Student: An arginine sits on a strand of this target, a Synechococcus filamentous hemagglutinin N-terminal domain-containing protein, beside phenylalanines and methionines. How does the nanobody meet it?

The target is: MHAQVVGSSGARNLSTQVGGTSSDAVITGGTQRGNKLFHSFSRFDIAPGSSAVFDGSGTNGVGMIFGRIETGPSKLAGPLGGRNWGGASPALMLMNPFGF

The starting nanobody is: QVQLVESGGGLVQVGGSLRLSCVVSGSIFEFYWMGWYRQAPGKRREMVADIFPFDLTFYAGSVKGRFTISRDNAKKTSYLQMNNVKPEDTGVYYCRLEQFRIYWGQGTQVTVSS

In silico complex, binder last:
């Protein structure tokens, strides 16, 4: 089972980085403006038995995370969360105009 | 209920300038992405420019340095300033708003003549 989380490239690259394993995606990087952190993905799918986490290592003062999915619908059939936010609990807003 | 209305299209000479406007009406969420796309006859609609919240801007390589996207959040309006236009800039320009859905305007024709 796979997490299919792919950061955008080209003109809309927000420095979103995706690591981890094929089953357990780890999202880092992004573009921060004030307390808001922006990510852009070409694909964002989580199969059953897979997961994705937004990792806050290397950030400071994030209160809200925006994630934009730009090419197709998403299926979120596994856990999605965060880690390493230093006791903060930033809100996460994923926006996919193609649907979930 | 959300509507996008473009204006400012028309005829422009090679090397000239044109400013497109797009006004959003209706209820929208506080954070939204606006952009301009264009379509020449027989071609796919292509991205020209995007403006993200907090004025993060992105451009197609073919227009970088010549076109500038901006927005006025109080007027819910996006602008595309087209400078030093070329024949390949001819096409229908569509305003695009993205949040939980994608909304498109009806398009405005830009024709670059020599």
């Amino acid at each position: 089972m796979h997490a299919q989380v792919v950061g955008s490239s080209g003109a809309r690259n927000l420095s979103t980085q995706v690591g981890g394993t094929s089953s357990d995606a780890v999202i880092t990087g992004g573009t921060q403006r004030g307390n808001k952190l922006f990510h852009s993905f070409s694909r964002f799918d989580i199969a059953p038995g897979s997961s994705a986490v937004f990792d806050g290592s290397g950030t400071n003062g994030v209160g809200m995370i925006f994630g934009r999915i730009e090419t197709g619908p998403s299926k979120l059939a596994g856990p999605l969360g965060g880690r390493n936010w230093g006791g903060a609990s930033p809100a996460l807003m994923l926006m996919n105009p193609f649907g979930f | 209920q959300v509507q996008l209305v473009e204006s400012g299209g028309g005829l422009v000479q090679v090397g000239g300038s044109l400013r497109l406007s797009c006004v959003v009406s209706g209820s929208i969420f506080e954070f939204y992405w606006m952009g301009w796309y264009r379509q020449a006859p027989g071609k796919r609609r292509e991205m020209v420019a995007d403006i993200f919240p907090f004025d993060l801007t992105f451009y197609a390589g073919s227009v970088k340095g010549r076109f500038t996207i901006s927005r006025d959040n109080a007027k819910k309006t996006s602008y595309l300033q087209m400078n030093n236009v070329k024949p390949e800039d001819t096409g229908v320009y569509y305003c695009r708003l993205e949040q939980f859905r994608i909304y498109w305007g009806q398009g405005t024709q830009v024709t670059v003549s020599s």

Tutor: Numbering each chain sequentially, that is the target's Arg68, paired with the binder's Glu98. The binder's Asp50 pairs with another arginine, Arg12, on a target loop, while its aromatic residues cover nearby strands. All structures and outcomes here are computed, not measured. Each trial is compared with the baseline, the best design so far.

Student: What do Phe31Gln and Arg101Tyr do to affinity?

Tutor: Predicted affinity decreases. In CDR1, Phe31 lies against the target's Lys36 and Phe66, whereas Arg101 in CDR3 only grazes Pro97. The variant has no reliable pose, so losing the ring's nonpolar contact is only a possible cause.

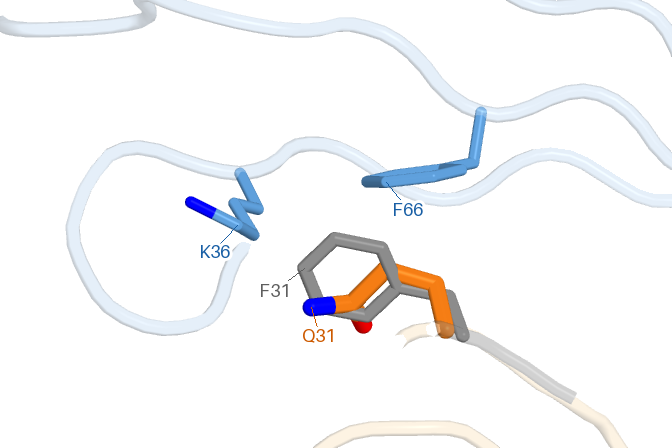
Phe31Gln is shown near the target's Lys36 and Phe66, with the old side chain gray, the new one orange and target residues blue. Only one of the repeated predictions is pictured each time, with dashes for its possible hydrogen bonds; a bond that most other predictions lack is treated as absent in the text.

Student: Briefly, Leu56Ser with Ile102Leu?

Tutor: They impair predicted binding. Leu56 in CDR2 rests on the target's Thr31, and Ile102 in CDR3 on Pro97 and Phe98. Serine removes nonpolar bulk and leucine moves a branch, but with no dependable pose, neither can be singled out.

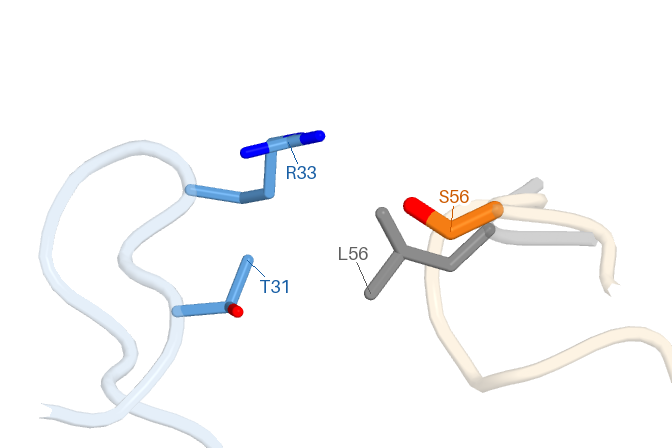
Leu56Ser is shown near the target's Thr31 and Arg33, with the variant laid onto the earlier pose.

Student: Do Pro53Ile and Phe100Asn raise binding?

Tutor: They do, by a large predicted margin, and both enter the baseline. In CDR2, Pro53 touched the target's Phe38, yet Ile53 has no consistent partner. In CDR3, Phe100 lay on Met95, while Asn100 just brushes Asn96 and Pro97.

Nearby, the binder's Phe31 trades Lys36 for Met64 and Met93, Asp50 gains a salt bridge to Arg68, and Phe29 and Trp33 leave Met93 and Met95 respectively. The benefit may come from this resettling, since the new side chains touch so little.

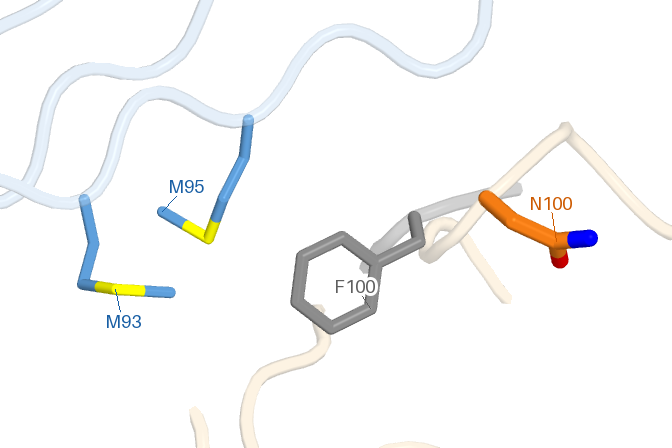
Phe100Asn is shown with the target's Met93 and Met95.

Student: Would a variant with Phe31Val and Phe54Met bind less well than the baseline?

Tutor: No, about as well in the prediction, and the baseline stays. Val31 keeps the target's Phe66 but loses Met64 and Met93. In CDR2, Met54 keeps Lys36 and Phe38, gives up Phe66, and adds contact with Arg33, including a backbone hydrogen bond. The binder's Ile53 settles onto Lys36, Phe38 and Phe66, so gains may offset losses.

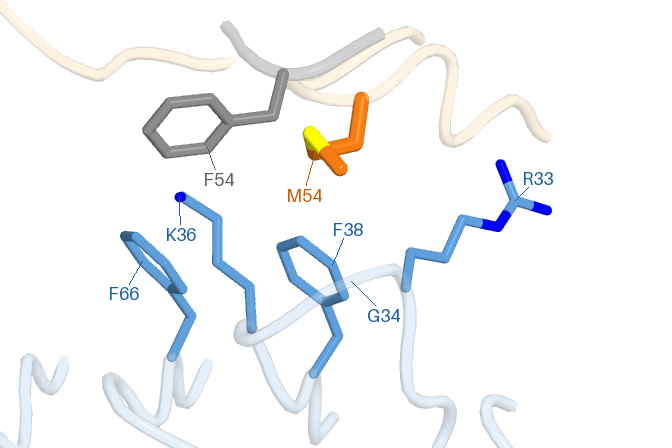
Phe54Met is shown with the target's Arg33, Lys36, Phe38 and Phe66.

Student: Evaluate the effect of Asp50Glu and Phe58Leu, both in CDR2.

Tutor: Predicted affinity increases, and both are carried forward. Glu50 bridges the target's Arg12 and Arg68, as aspartate did. Leu58 stays against Arg12 but lacks the ring's contact with Leu14. The binder's framework Met47 gains Ala11, while Phe31 loses Met64. A longer acid may reach both arginines more comfortably, though its share of the gain isn't isolated.

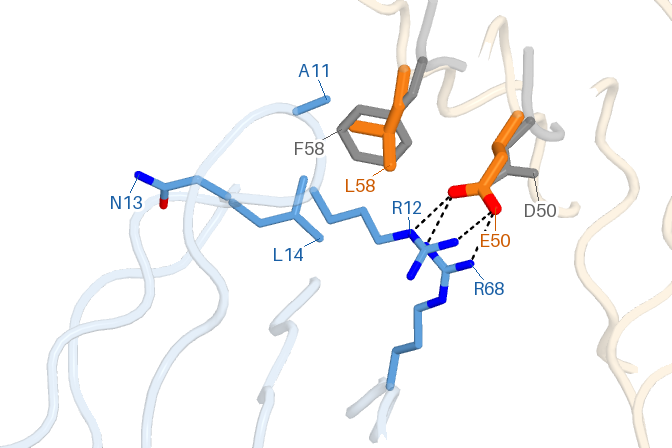
Phe58Leu and Asp50Glu are shown with the target's Ala11, Arg12, Leu14 and Arg68.

Student: What about Leu56Val with Asn100Phe?

Tutor: They impair modelled binding. In this baseline, Leu56 spans the target's Leu14 and Phe38, and the shorter valine reaches only Phe38. Phe100 skims Asn96 and Pro97 just as asparagine did. The variant apparently gives up nonpolar contact and gets nothing for its added ring.

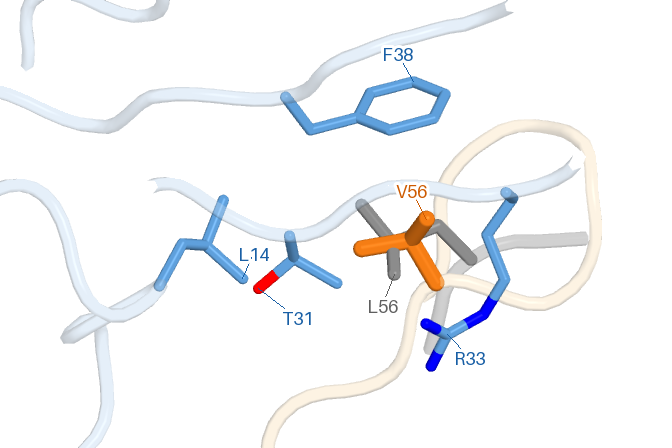
Leu56Val is shown with the target's Leu14, Thr31, Arg33 and Phe38.

Student: Say whether Phe52Asp and Arg101Tyr raise binding.

Tutor: They don't; they lower predicted binding sharply, leaving no trustworthy pose. Phe52 in CDR2 sits against the target's Phe38, Phe66 and Met95, where a charged aspartate would probably be costly to bury. Arg101 hardly meets Pro97, but Arg101Tyr was also present in an earlier loss of pose and may contribute.

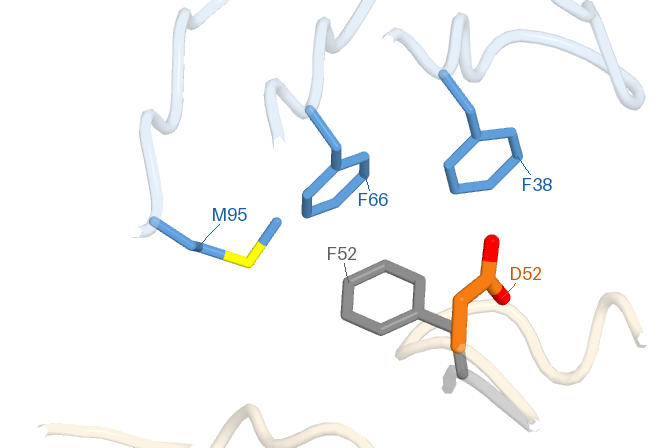
Phe52Asp is shown near the target's Phe38, Phe66 and Met95, with the variant laid onto the earlier pose.

Student: Would Phe31Trp with Ile102Asn bind less well?

Tutor: Yes, it is expected to. Trp31 keeps the target's Phe66 and Met93 and adds Met64, while Asn102 keeps Pro97 but loses Phe98. Putting a polar amide by that nonpolar loop may cost more than the larger ring gains, though tryptophan could also fit poorly.

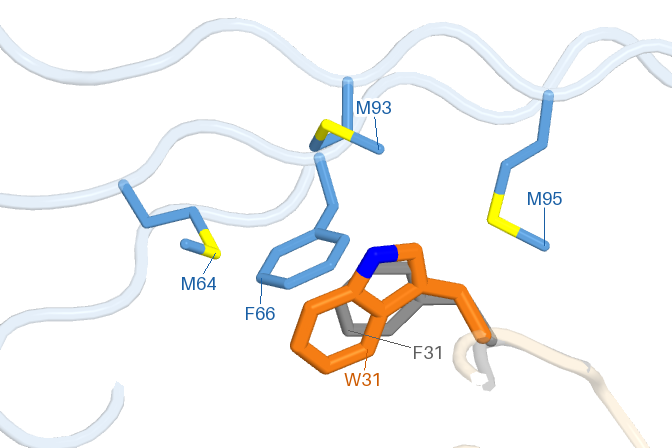
Phe31Trp is shown with the target's Met64, Phe66, Met93 and Met95.

Student: How do Trp33Ala and Phe52Tyr affect affinity?

Tutor: Computed affinity decreases greatly. Trp33 in CDR1 lies against the target's Arg68, which alanine scarcely reaches. Tyr52 keeps Phe38 but exchanges Phe66 and Met95 for Arg68. The binder's Phe31 also loses Phe66 and Met93, and new contacts from Tyr32 and Ile53 don't compensate. Uncovering the arginine and bringing a hydroxyl to a nonpolar patch could both hurt.

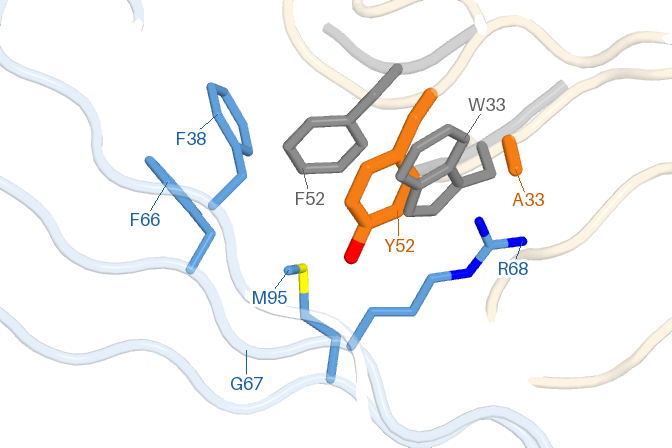
Phe52Tyr and Trp33Ala are shown with the target's Phe38, Phe66, Arg68 and Met95.

Student: Briefly, Leu58Glu with Asn100Phe?

Tutor: They impair predicted binding severely. Glu58 replaces nonpolar contact with a salt bridge to the target's Arg12, and Phe100 reaches Met93 and Met95, but the pose shifts. The binder's Phe31 leaves Met93 and gains Leu14 and Phe38, and Glu30 pairs with Lys36. Framework Tyr37 loses its hydrogen bond to Arg12, and Met47 loses Ala11. The attractive new contacts seem not to repay that displacement.

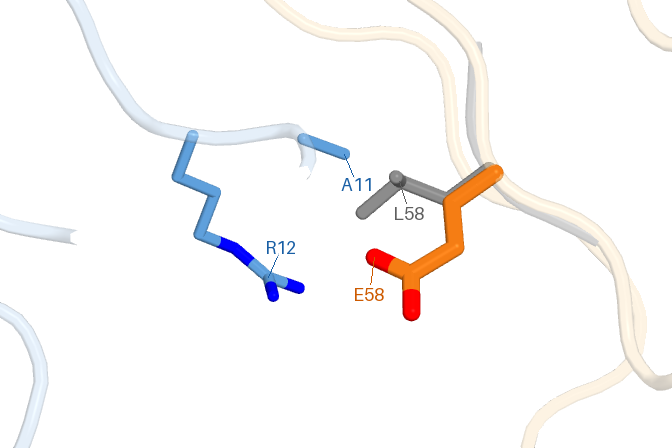
Leu58Glu is shown with the target's Ala11 and Arg12, with the old binder laid onto the new pose.

Student: Does Tyr59Phe raise binding?

Tutor: It doesn't; predicted binding is flat, so tyrosine stays. Either ring at this CDR2 position only grazes the target's Ala11, suggesting the hydroxyl does little at the interface.

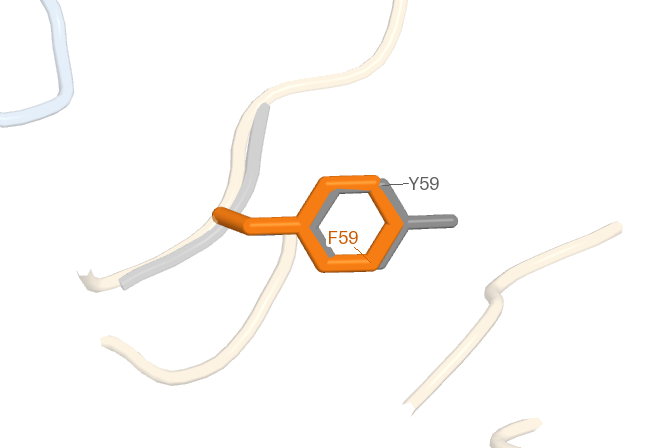
Tyr59Phe is shown with no target residue close enough to draw.

Student: Would Phe31Ile with Glu50Asp bind less well?

Tutor: Yes, far less well in the model. Ile31 has no stable contact where the ring met the target's Phe66 and Met93. Asp50 holds Arg68 but loses Arg12. The binder's Leu56 and Leu58 pick up Arg33 and Leu14 respectively, to no net benefit. Since aspartate bridged both arginines in an earlier baseline, its shortness alone may not explain this.

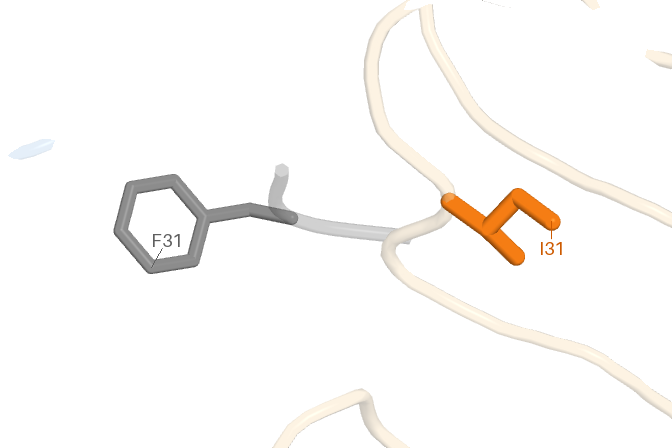
Phe31Ile is shown with the old binder laid onto the new pose and no target residue close enough to draw.

Student: Evaluate the effect of Glu98His.

Tutor: Predicted affinity decreases sharply, and no convincing pose remains. Glu98 in CDR3 forms a salt bridge with the target's Arg68 and touches Pro97. Histidine offers no negative charge, and as this is the only mutation, that pairing looks central.

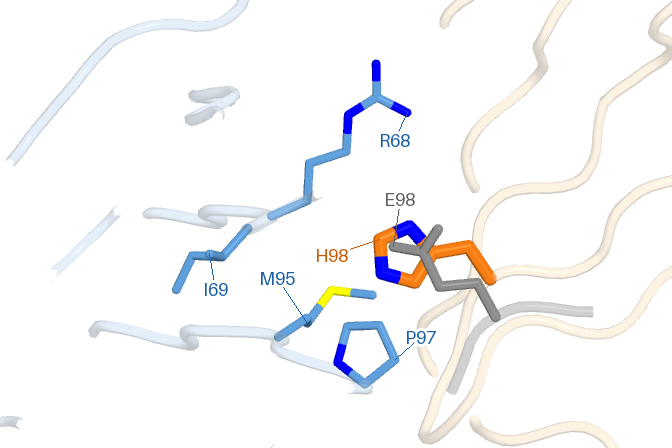
Glu98His is shown with the target's Arg68, Ile69, Met95 and Pro97.

Student: And Phe54Asp?

Tutor: It improves predicted binding and joins the baseline. Phe54 covered the target's Lys36, Phe38 and Phe66. Asp54 keeps only Lys36, now with a salt bridge, while the binder's neighbouring Ile53 takes up all the ring's former partners. Aspartate appears to add charge pairing while isoleucine preserves the nonpolar cover. Ile53 did likewise beside Met54 without a net gain, which points to the charge, although that trial also changed position 31.

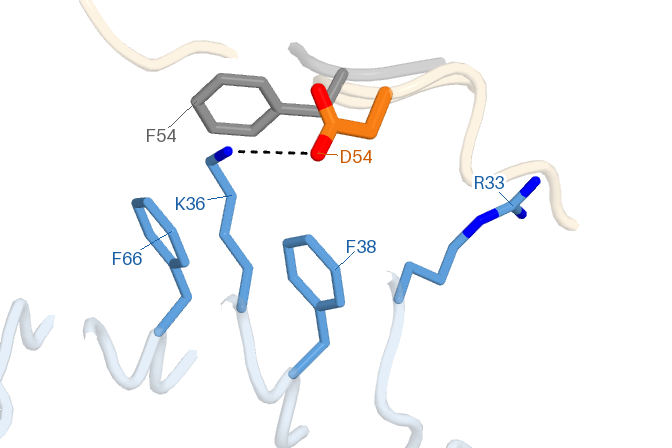
Phe54Asp is shown with the target's Arg33, Lys36, Phe38 and Phe66.

Student: Say whether Arg96Leu raises binding.

Tutor: It doesn't; it lowers predicted binding greatly. Arg96 in CDR3 sits near the target's Arg12 and Arg68, so removing it might seem to relieve repulsion. Leu96 touches Pro97 and the binder's Trp33 gains Met95, but Phe31 loses Met95 and Asp55 loses a backbone hydrogen bond to Arg33. These contacts don't fully explain the drop. Perhaps Arg96 helps position the binder's own acidic side chains.

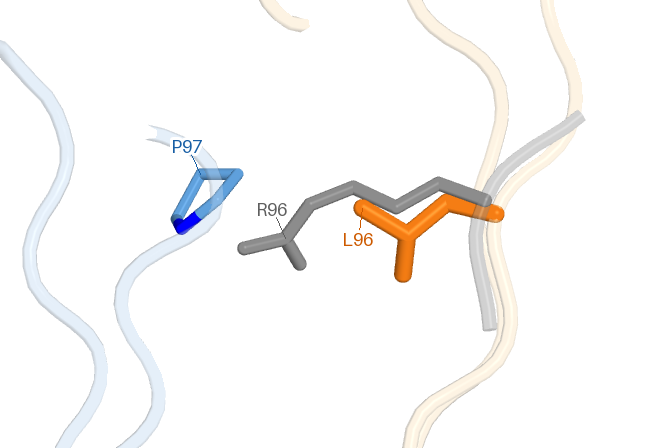
Arg96Leu is shown with the target's Pro97, with the old binder laid onto the new pose.

Student: Would Phe31Ser with Leu58Gln bind less well?

Tutor: Yes, the predicted loss is large. Phe31 covers the target's Phe66, Met93 and Met95, while serine only brushes Phe66 and Met95. Gln58 stays against Arg12 and adds hydrogen bonds to the backbone of Ala11 and Arg12, but the binder's Asp55 loses its bond to Arg33. The new polar contacts probably cannot replace the ring's nonpolar burial.

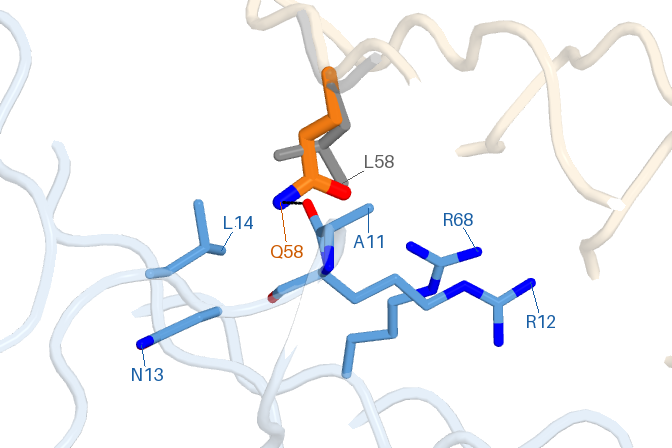
Leu58Gln is shown with the target's Ala11, Arg12, Leu14 and Arg68.

Student: What effect do Trp33Gln and Glu50Trp have?

Tutor: Predicted affinity decreases greatly, and the binder adopts a different pose. Trp33 lay on the target's Arg68, and Glu50 bridged Arg12 and Arg68. Now Gln33 meets Met95 and Trp50 meets Pro97. Removing both the ring and the acid plausibly leaves the arginines too little to hold.

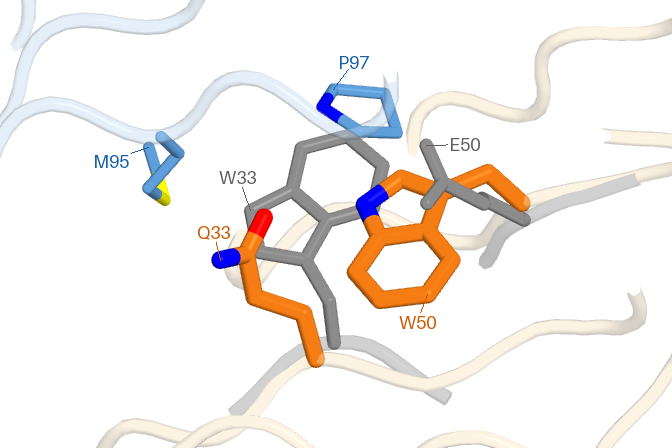
Glu50Trp and Trp33Gln are shown with the target's Met95 and Pro97, with the old binder laid onto the new pose.

Student: Which design is best overall?

Tutor: The one carrying Asp50Glu, Pro53Ile, Phe54Asp, Phe58Leu and Phe100Asn. It is predicted to bind far better than the start, with a confidently modelled interface.

Its sequence is: QVQLVESGGGLVQVGGSLRLSCVVSGSIFEFYWMGWYRQAPGKRREMVAEIFIDDLTLYAGSVKGRFTISRDNAKKTSYLQMNNVKPEDTGVYYCRLEQNRIYWGQGTQVTVSS

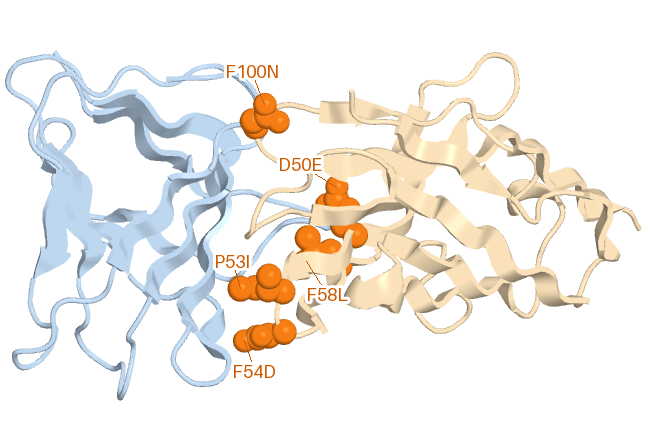
The final complex is shown with the target pale blue, the binder pale orange and the side chains that differ from the start as orange spheres.

Student: So what does this target want from a binder?

Tutor: The predictions favor acids facing its basic residues: Glu98 for Arg68, Glu50 for both Arg12 and Arg68, and Asp54 for Lys36. They also favor keeping the binder's Trp33 against Arg68, and Arg96 despite its positive neighbours.

Beside these charges, they favor nonpolar cover. The binder's Phe31, Phe52 and Ile53 share the surface formed by Phe38, Phe66, Met93 and Met95, while Leu56 reaches Leu14 and Phe38, Leu58 meets Arg12, and Ile102 meets Pro97 and Phe98. Most of those preferences are inferred from paired mutations, so they are less certain than those at 54, 96 and 98.

The predictions argue against polar replacements at 31, 52, 58 and 102, shortening Leu56, restoring phenylalanine at 100, or removing the acids at 50 and 98. They favor a new salt bridge where the pose holds and the neighbouring nonpolar surface stays covered.